# A nanobody against a Cryobacterium WYL domain-containing protein

The starting design was a nanobody that sat across helices and strands of its target, a WYL domain-containing protein from Cryobacterium. Structures and changes in binding were all predicted, and none was measured. Residues are numbered sequentially along each chain, without an antibody numbering scheme.

Target sequence: MSALEQATVDQVTVNLTYTAAEGQTTRREVEPMIFALTAGQWKLVAWCRLREGIRWFALTRIQRATVTRHPCTGHQIEEIGKPPTLAHSVHF

Starting design: QVQLQESGGGLVQAGGSLRLSCAASGSPFVPNGMGWYRQAPGKQREFVAISLVFTTEYAGSVKGRFTISRDNAKNTVYLQMNSLEPEDTAVYYCNVKLLGREYWGQGTQVTVSA

Predicted structure:
Amino acid sequence: MSALEQATVDQVTVNLTYTAAEGQTTRREVEPMIFALTAGQWKLVAWCRLREGIRWFALTRIQRATVTRHPCTGHQIEEIGKPPTLAHSVHF
Amino acid sequence: QVQLQESGGGLVQAGGSLRLSCAASGSPFVPNGMGWYRQAPGKQREFVAISLVFTTEYAGSVKGRFTISRDNAKNTVYLQMNSLEPEDTAVYYCNVKLLGREYWGQGTQVTVSA
């Protein structure tokens, strides 16, 4: 957890091993942006480089986070929309 | 767009305590980090403490004497400063980190007399 928070402050990318609600586990490089509390659950809001879009990752579904040295591209806070419903938060 | 309001500075005798506050407005999100830096006359600004979302960090010179905390509902960070020493005399600046940007308060003077 502390490494993920520091990467978010330092604006470097993170490789996430993430398990969707359906049970599929995948790995992706993300640009961490903010942490948000929605419906009682903490989420990492990040730009997913694979999907080229902003995704909301439930912290409880992040199996591993490995900090890289790759700088984030600087996506803006205004790009962050409303939090997705629970069903949407599990898609990649 | 993020605006910071600092308070709590002043003059105190050595061994005394002060509590600094800094409220952030203009963001609907919890900042990535909220903390404090300080600058004494003729010195470079130096790190004091930061509250990340779930963890905290302190400069070695203030560990055990200063405690940082935050109230995410108010987007406000606090610095409880105990056992103050004259070497703690400085202008203290609130610092907020959000999406790779830094926002700074105007600074509040803390003066610790012998």

In CDR2, binder residues Val53, Phe54 and Thr55 hydrogen-bonded through their backbones to target Glu5, while Phe54 packed against target Met1, Glu5, Phe35, Trp42 and Leu59. In CDR1, Phe29 lay on target Ile34, Ile77 and Ile80. CDR3 reached target Val9, Met33, Gln76 and Ile77. Every swap was made in the binder, on the running best.

## The three loops

Against the running best, the T55H and K97M variant lost on predicted affinity. Thr55 had hydrogen-bonded to target Glu5, and Lys97 had packed on target Val9. No reliable pose emerged, and neither swap could be blamed alone.

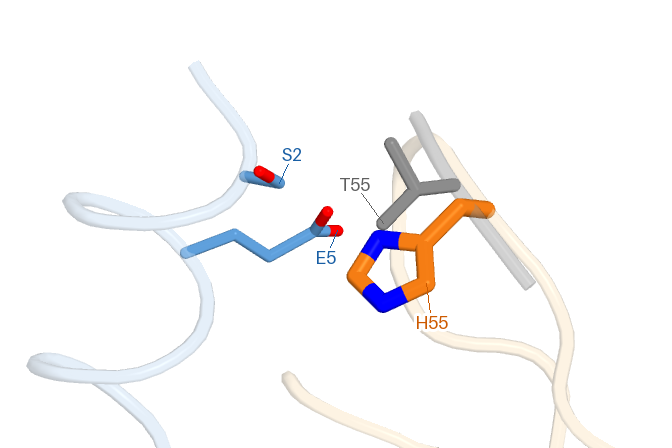
T55H near target Ser2 and Glu5, with the old side chain gray, the new one orange and target residues blue. Here and below, any dashes link polar atoms that lie close in one sampled model; the discussion ignores those that don't recur across predictions.

N32S was expected to weaken binding. Asn32 had rested on target Thr8 and hydrogen-bonded to the backbone of target Met33. The shorter serine may have reached neither, though its placement was uncertain.

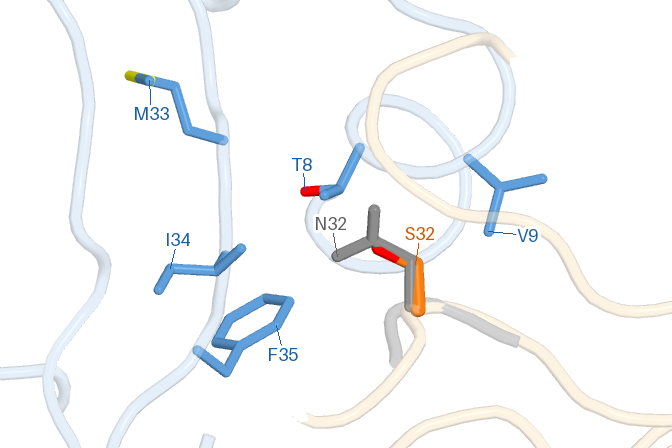
N32S beside target Thr8, Met33 and Ile34.

Together, G100L and R101G hurt predicted binding severely. Gly100 had only grazed target Gln11, while Arg101 had hydrogen-bonded to target Gln76. The model could not place this variant, but losing the arginine or stiffening the glycine position could have unsettled CDR3.

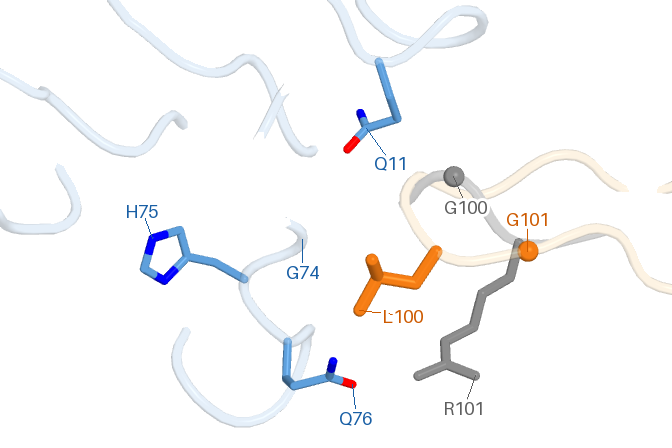
G100L and R101G, laid onto the earlier pose, near target Gln11 and Gln76.

For V53L with L98I, the prediction was a large loss in affinity. Val53 had packed on target Phe35 and Trp42, and Leu98 on target Ile77. Both swaps kept hydrophobic character, so shape may have mattered, although there was no dependable pose to inspect.

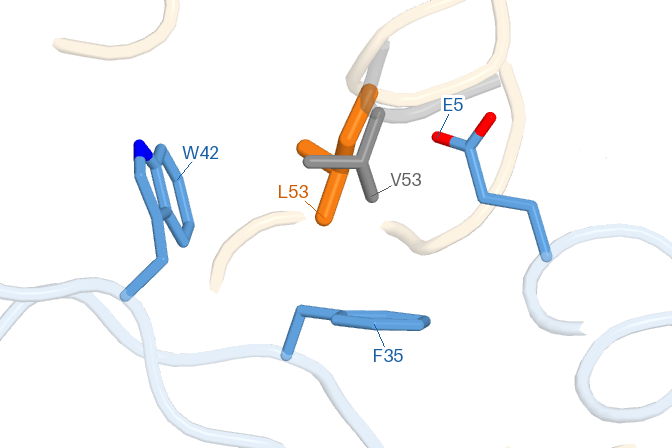
V53L beside target Glu5, Phe35 and Trp42.

The V53Y and L99V variant fell behind the running best in computed affinity. It put a bulky polar ring where Val53 had met the target's aromatic residues, and shortened Leu99, which had lain on target Met33 and Ile77. The binding mode was unresolved, as was each swap's share.

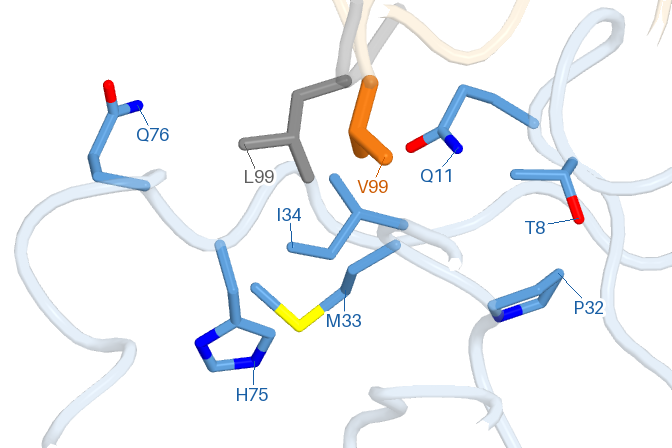
L99V, laid onto the earlier pose, near target Met33, Ile34 and Gln76.

## The aromatic patch

F54D was predicted to weaken binding greatly. No convincing complex formed, but the swap replaced a well-packed ring with a carboxylate, presumably a poor partner for both the hydrophobic patch and the acidic target Glu5.

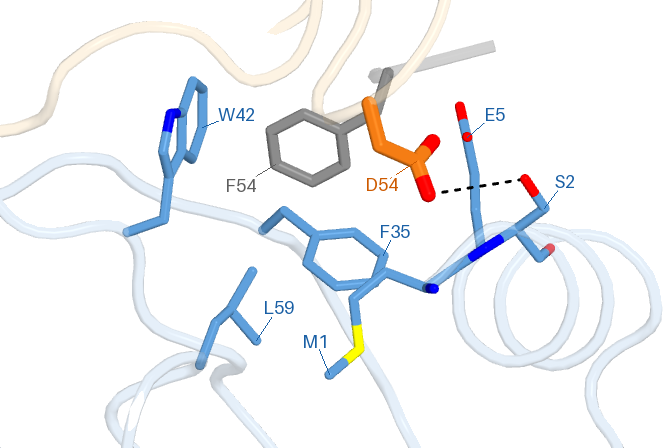
F54D among target Met1, Glu5, Phe35, Trp42 and Leu59.

The F54S change hurt modelled binding and likewise gave no trustworthy pose. Serine carried no charge, which suggested that losing the ring's packing was costly in itself.

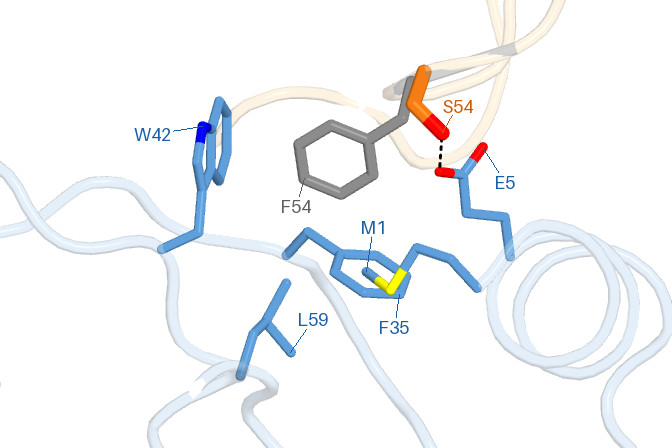
F54S among target Met1, Phe35, Trp42 and Leu59.

For N32P with V53F, the calculation indicated no real difference. Pro32 still packed on target Thr8 but lacked the hydrogen bond to target Met33. Phe53 kept its contacts with target Glu5 and Phe35 but lost Trp42, and binder Thr55 gained packing on Glu5. The running best stayed unchanged.

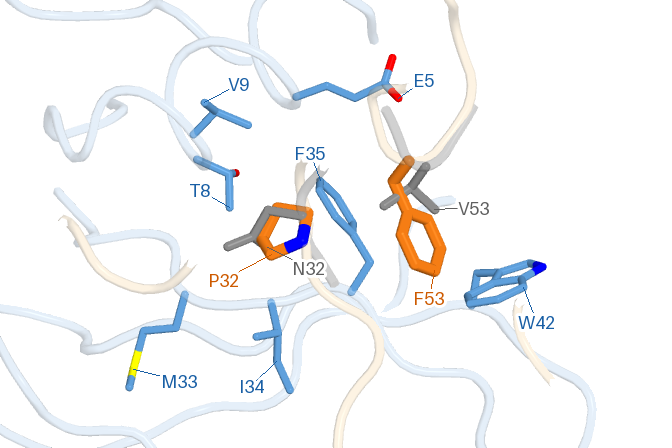
V53F and N32P with target Glu5, Thr8, Met33, Phe35 and Trp42.

## CDR1 and its neighbours

Against the running best, the S27A variant won on predicted affinity and was carried forward. Neither serine nor alanine touched the target steadily. However, binder Pro28 now packed on target Ile77, and binder Arg101 formed a salt bridge with target Glu78, so the benefit may have come indirectly from how the loops settled.

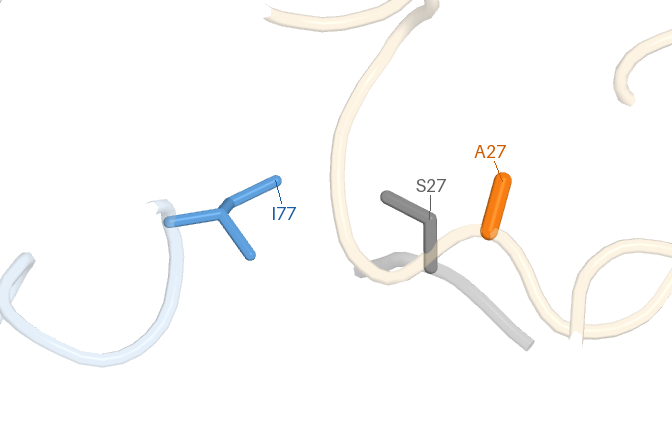
S27A near target Ile77.

N32D was expected to weaken binding sharply, and it yielded no credible pose. Asparagine's amide can donate a hydrogen bond to a backbone such as that of target Met33. Aspartate's carboxylate cannot, and it probably also placed an unwelcome charge in the interface.

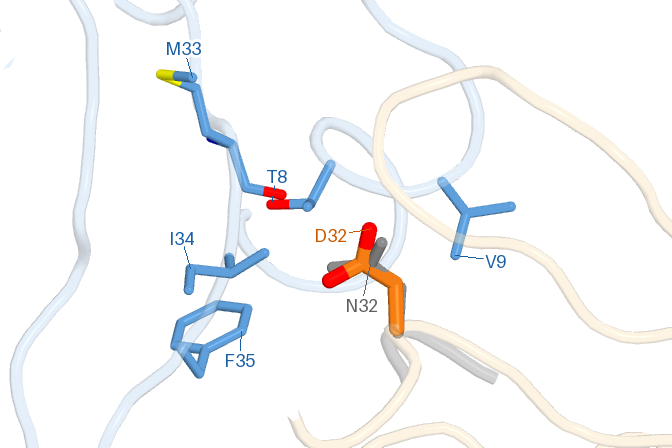
N32D beside target Thr8, Met33 and Ile34.

The V30I and E57K changes helped predicted binding, and both were kept. Val30 had merely brushed target Phe35, whereas the longer Ile30 packed on target Trp42. Lys57 hydrogen-bonded to target Gln6, which Glu57 had scarcely reached. Either gain could have outweighed the loss of the Arg101 salt bridge and of binder Thr55's packing on target Ser2.

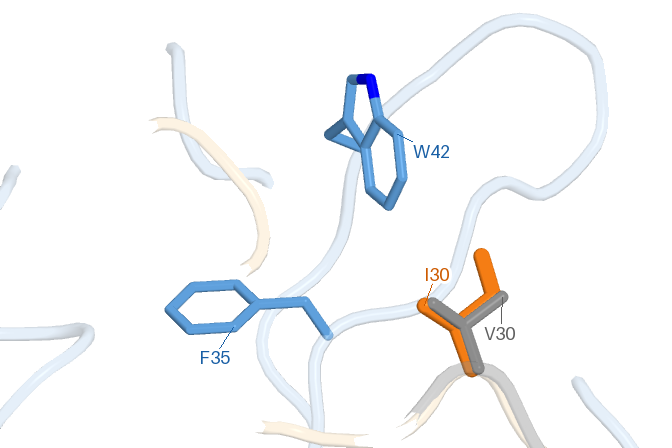
V30I beside target Phe35 and Trp42.

## The strand surface and the CDR3 edge

For F54L with G100D, the model pointed to a loss in affinity. Leu54 kept target Met1, Trp42 and the backbone bond to Glu5, but no longer packed on Glu5, Phe35 or Leu59. Asp100 only skimmed target Gln11 and Gln76. Binder Thr55 and Arg101 regained their lost contacts, while binder Asn32 lost a hydrogen bond to target Thr8. Poorer filling of the patch was a plausible cause.

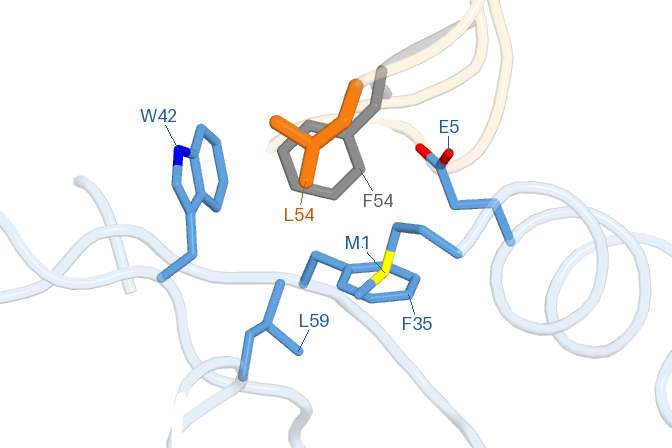
F54L among target Met1, Phe35, Trp42 and Leu59.

The N32P and L99G variant beat the running best on computed affinity and replaced it. Pro32 gave up asparagine's hydrogen bonds but packed on target Thr8 and Ile34. Gly99 shed leucine's packing on target Met33, Gln76 and Ile77, while binder Leu52 gained target Val9 and binder Thr55 regained target Ser2. Rigid, nonpolar proline may have compensated for the lost bonds as serine and aspartate could not, but neither swap was tested alone.

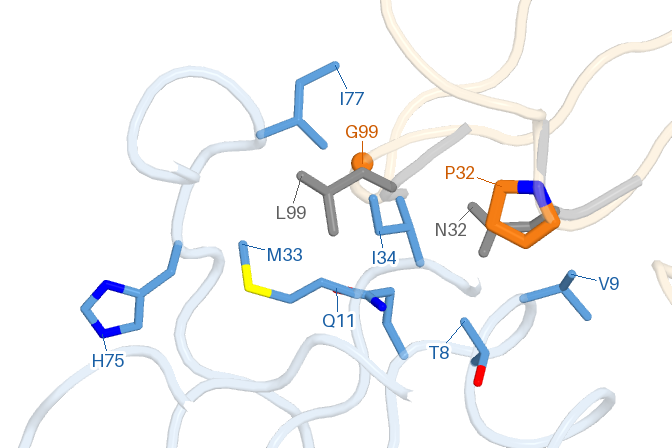
N32P and L99G with target Thr8, Met33, Ile34 and Ile77.

F54I with G100T was predicted to weaken binding. Ile54 retained only target Met1 and the backbone bond to target Glu5. Thr100 packed on target Gly74 and hydrogen-bonded to target Gln76, but these additions apparently did not repay the missing ring.

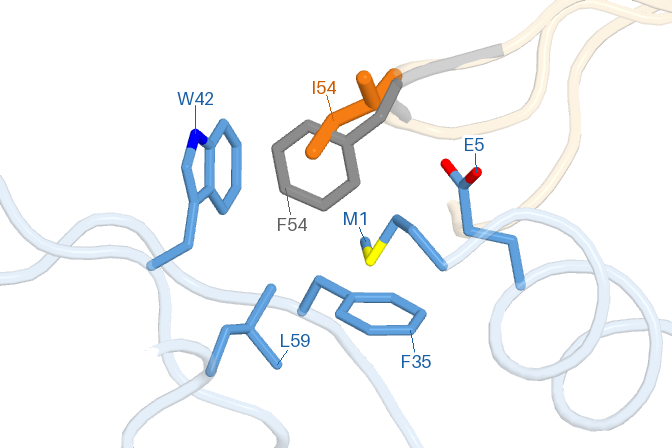
F54I among target Met1, Phe35, Trp42 and Leu59.

## CDR2 along the N-terminal helix

The L52I change hurt modelled binding badly. Ile52 kept leucine's packing on target Glu5 and Val9 and added Gln6, yet binder Phe54 lost target Phe35. Branching closer to the backbone may have shifted the loop, though the contacts hardly explained so large a loss.

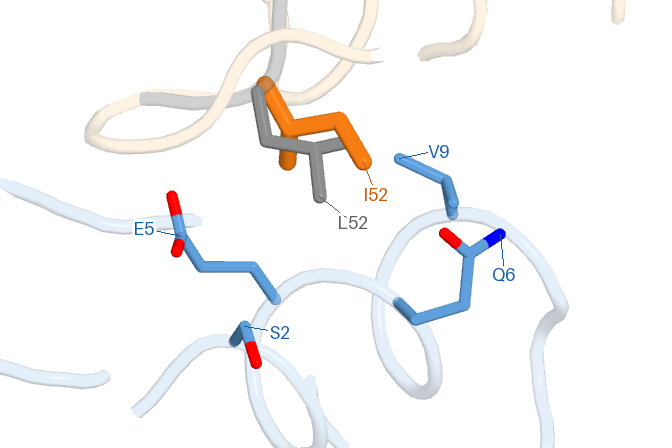
L52I against target Glu5, Gln6 and Val9.

For L52S with T55Q, the forecast was a large loss in affinity, with no settled pose. Serine was probably too small and polar to replace leucine on target Val9. Glutamine may have been too long to reproduce threonine's fit against target Ser2 and Glu5.

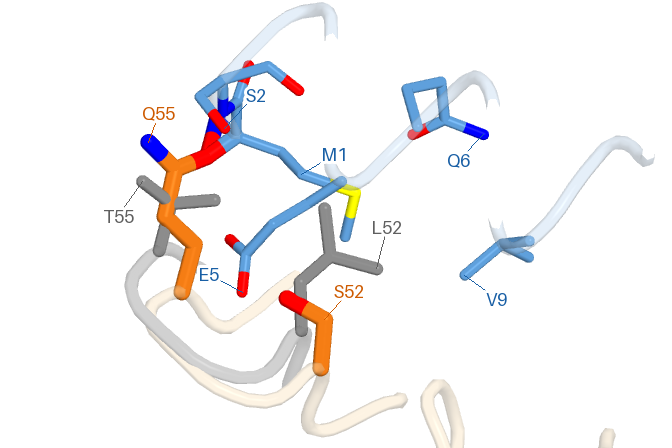
L52S and T55Q near target Ser2, Glu5 and Val9.

Against the running best, the F54Y and R101K variant lost heavily on predicted affinity. Tyr54 kept target Glu5, Trp42 and Leu59 and added a hydrogen bond to Trp42, but left Met1 and Phe35. Lys101 made only glancing contact with target Gln76, where arginine had hydrogen-bonded. A ring displaced by its hydroxyl, the lost bond, or both could have been responsible.

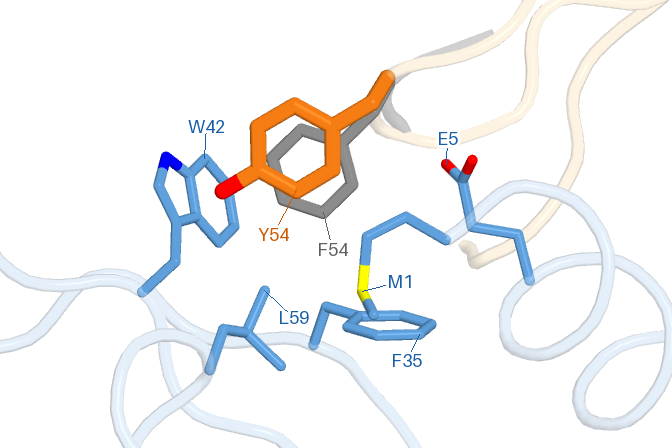
F54Y among target Met1, Phe35, Trp42 and Leu59.

## The final design and the target's preferences

The best design overall carried S27A, V30I, N32P, E57K and L99G. It was predicted to bind far better than the start, with a confidently modelled interface.

Final design: QVQLQESGGGLVQAGGSLRLSCAASGAPFIPPGMGWYRQAPGKQREFVAISLVFTTKYAGSVKGRFTISRDNAKNTVYLQMNSLEPEDTAVYYCNVKLGGREYWGQGTQVTVSA

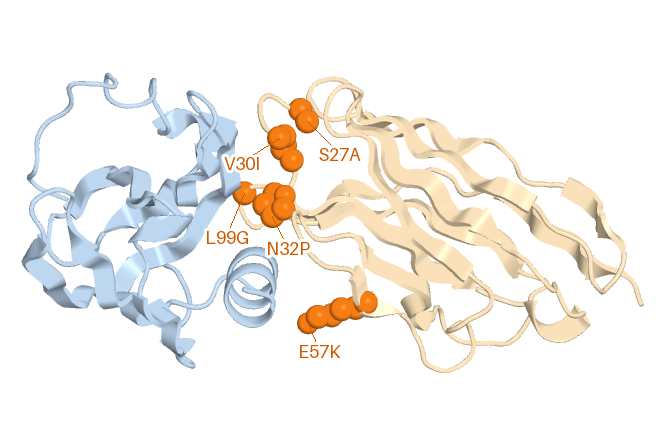
The final complex, with the target pale blue, the binder pale orange and the side chains that differ from the start as orange spheres.

The predictions favored an intact CDR2 core. Binder Phe54 covered the patch formed by target Met1, Phe35, Trp42 and Leu59, the backbone of Val53 to Thr55 held target Glu5, and Leu52 lay on target Val9. Position 53 tolerated phenylalanine in one pairing, without gain.

Around that core, they favored nonpolar CDR1 residues: Ala27, Pro28 and Phe29 near target Ile77, Ile30 on target Trp42, and Pro32 on target Thr8 and Ile34. Long basic side chains, Lys57 and Arg101, suited target Gln6 and Gln76. Lys97 and Leu98 remained on target Val9 and Ile77, while position 99 needed no side chain when paired with Pro32.

The clearest things to avoid were aspartate or serine at binder positions 32 and 54, and isoleucine at 52. Every variant that replaced Phe54, Thr55, Gly100 or Arg101 was also predicted to bind less well, although the last three were only changed alongside other residues.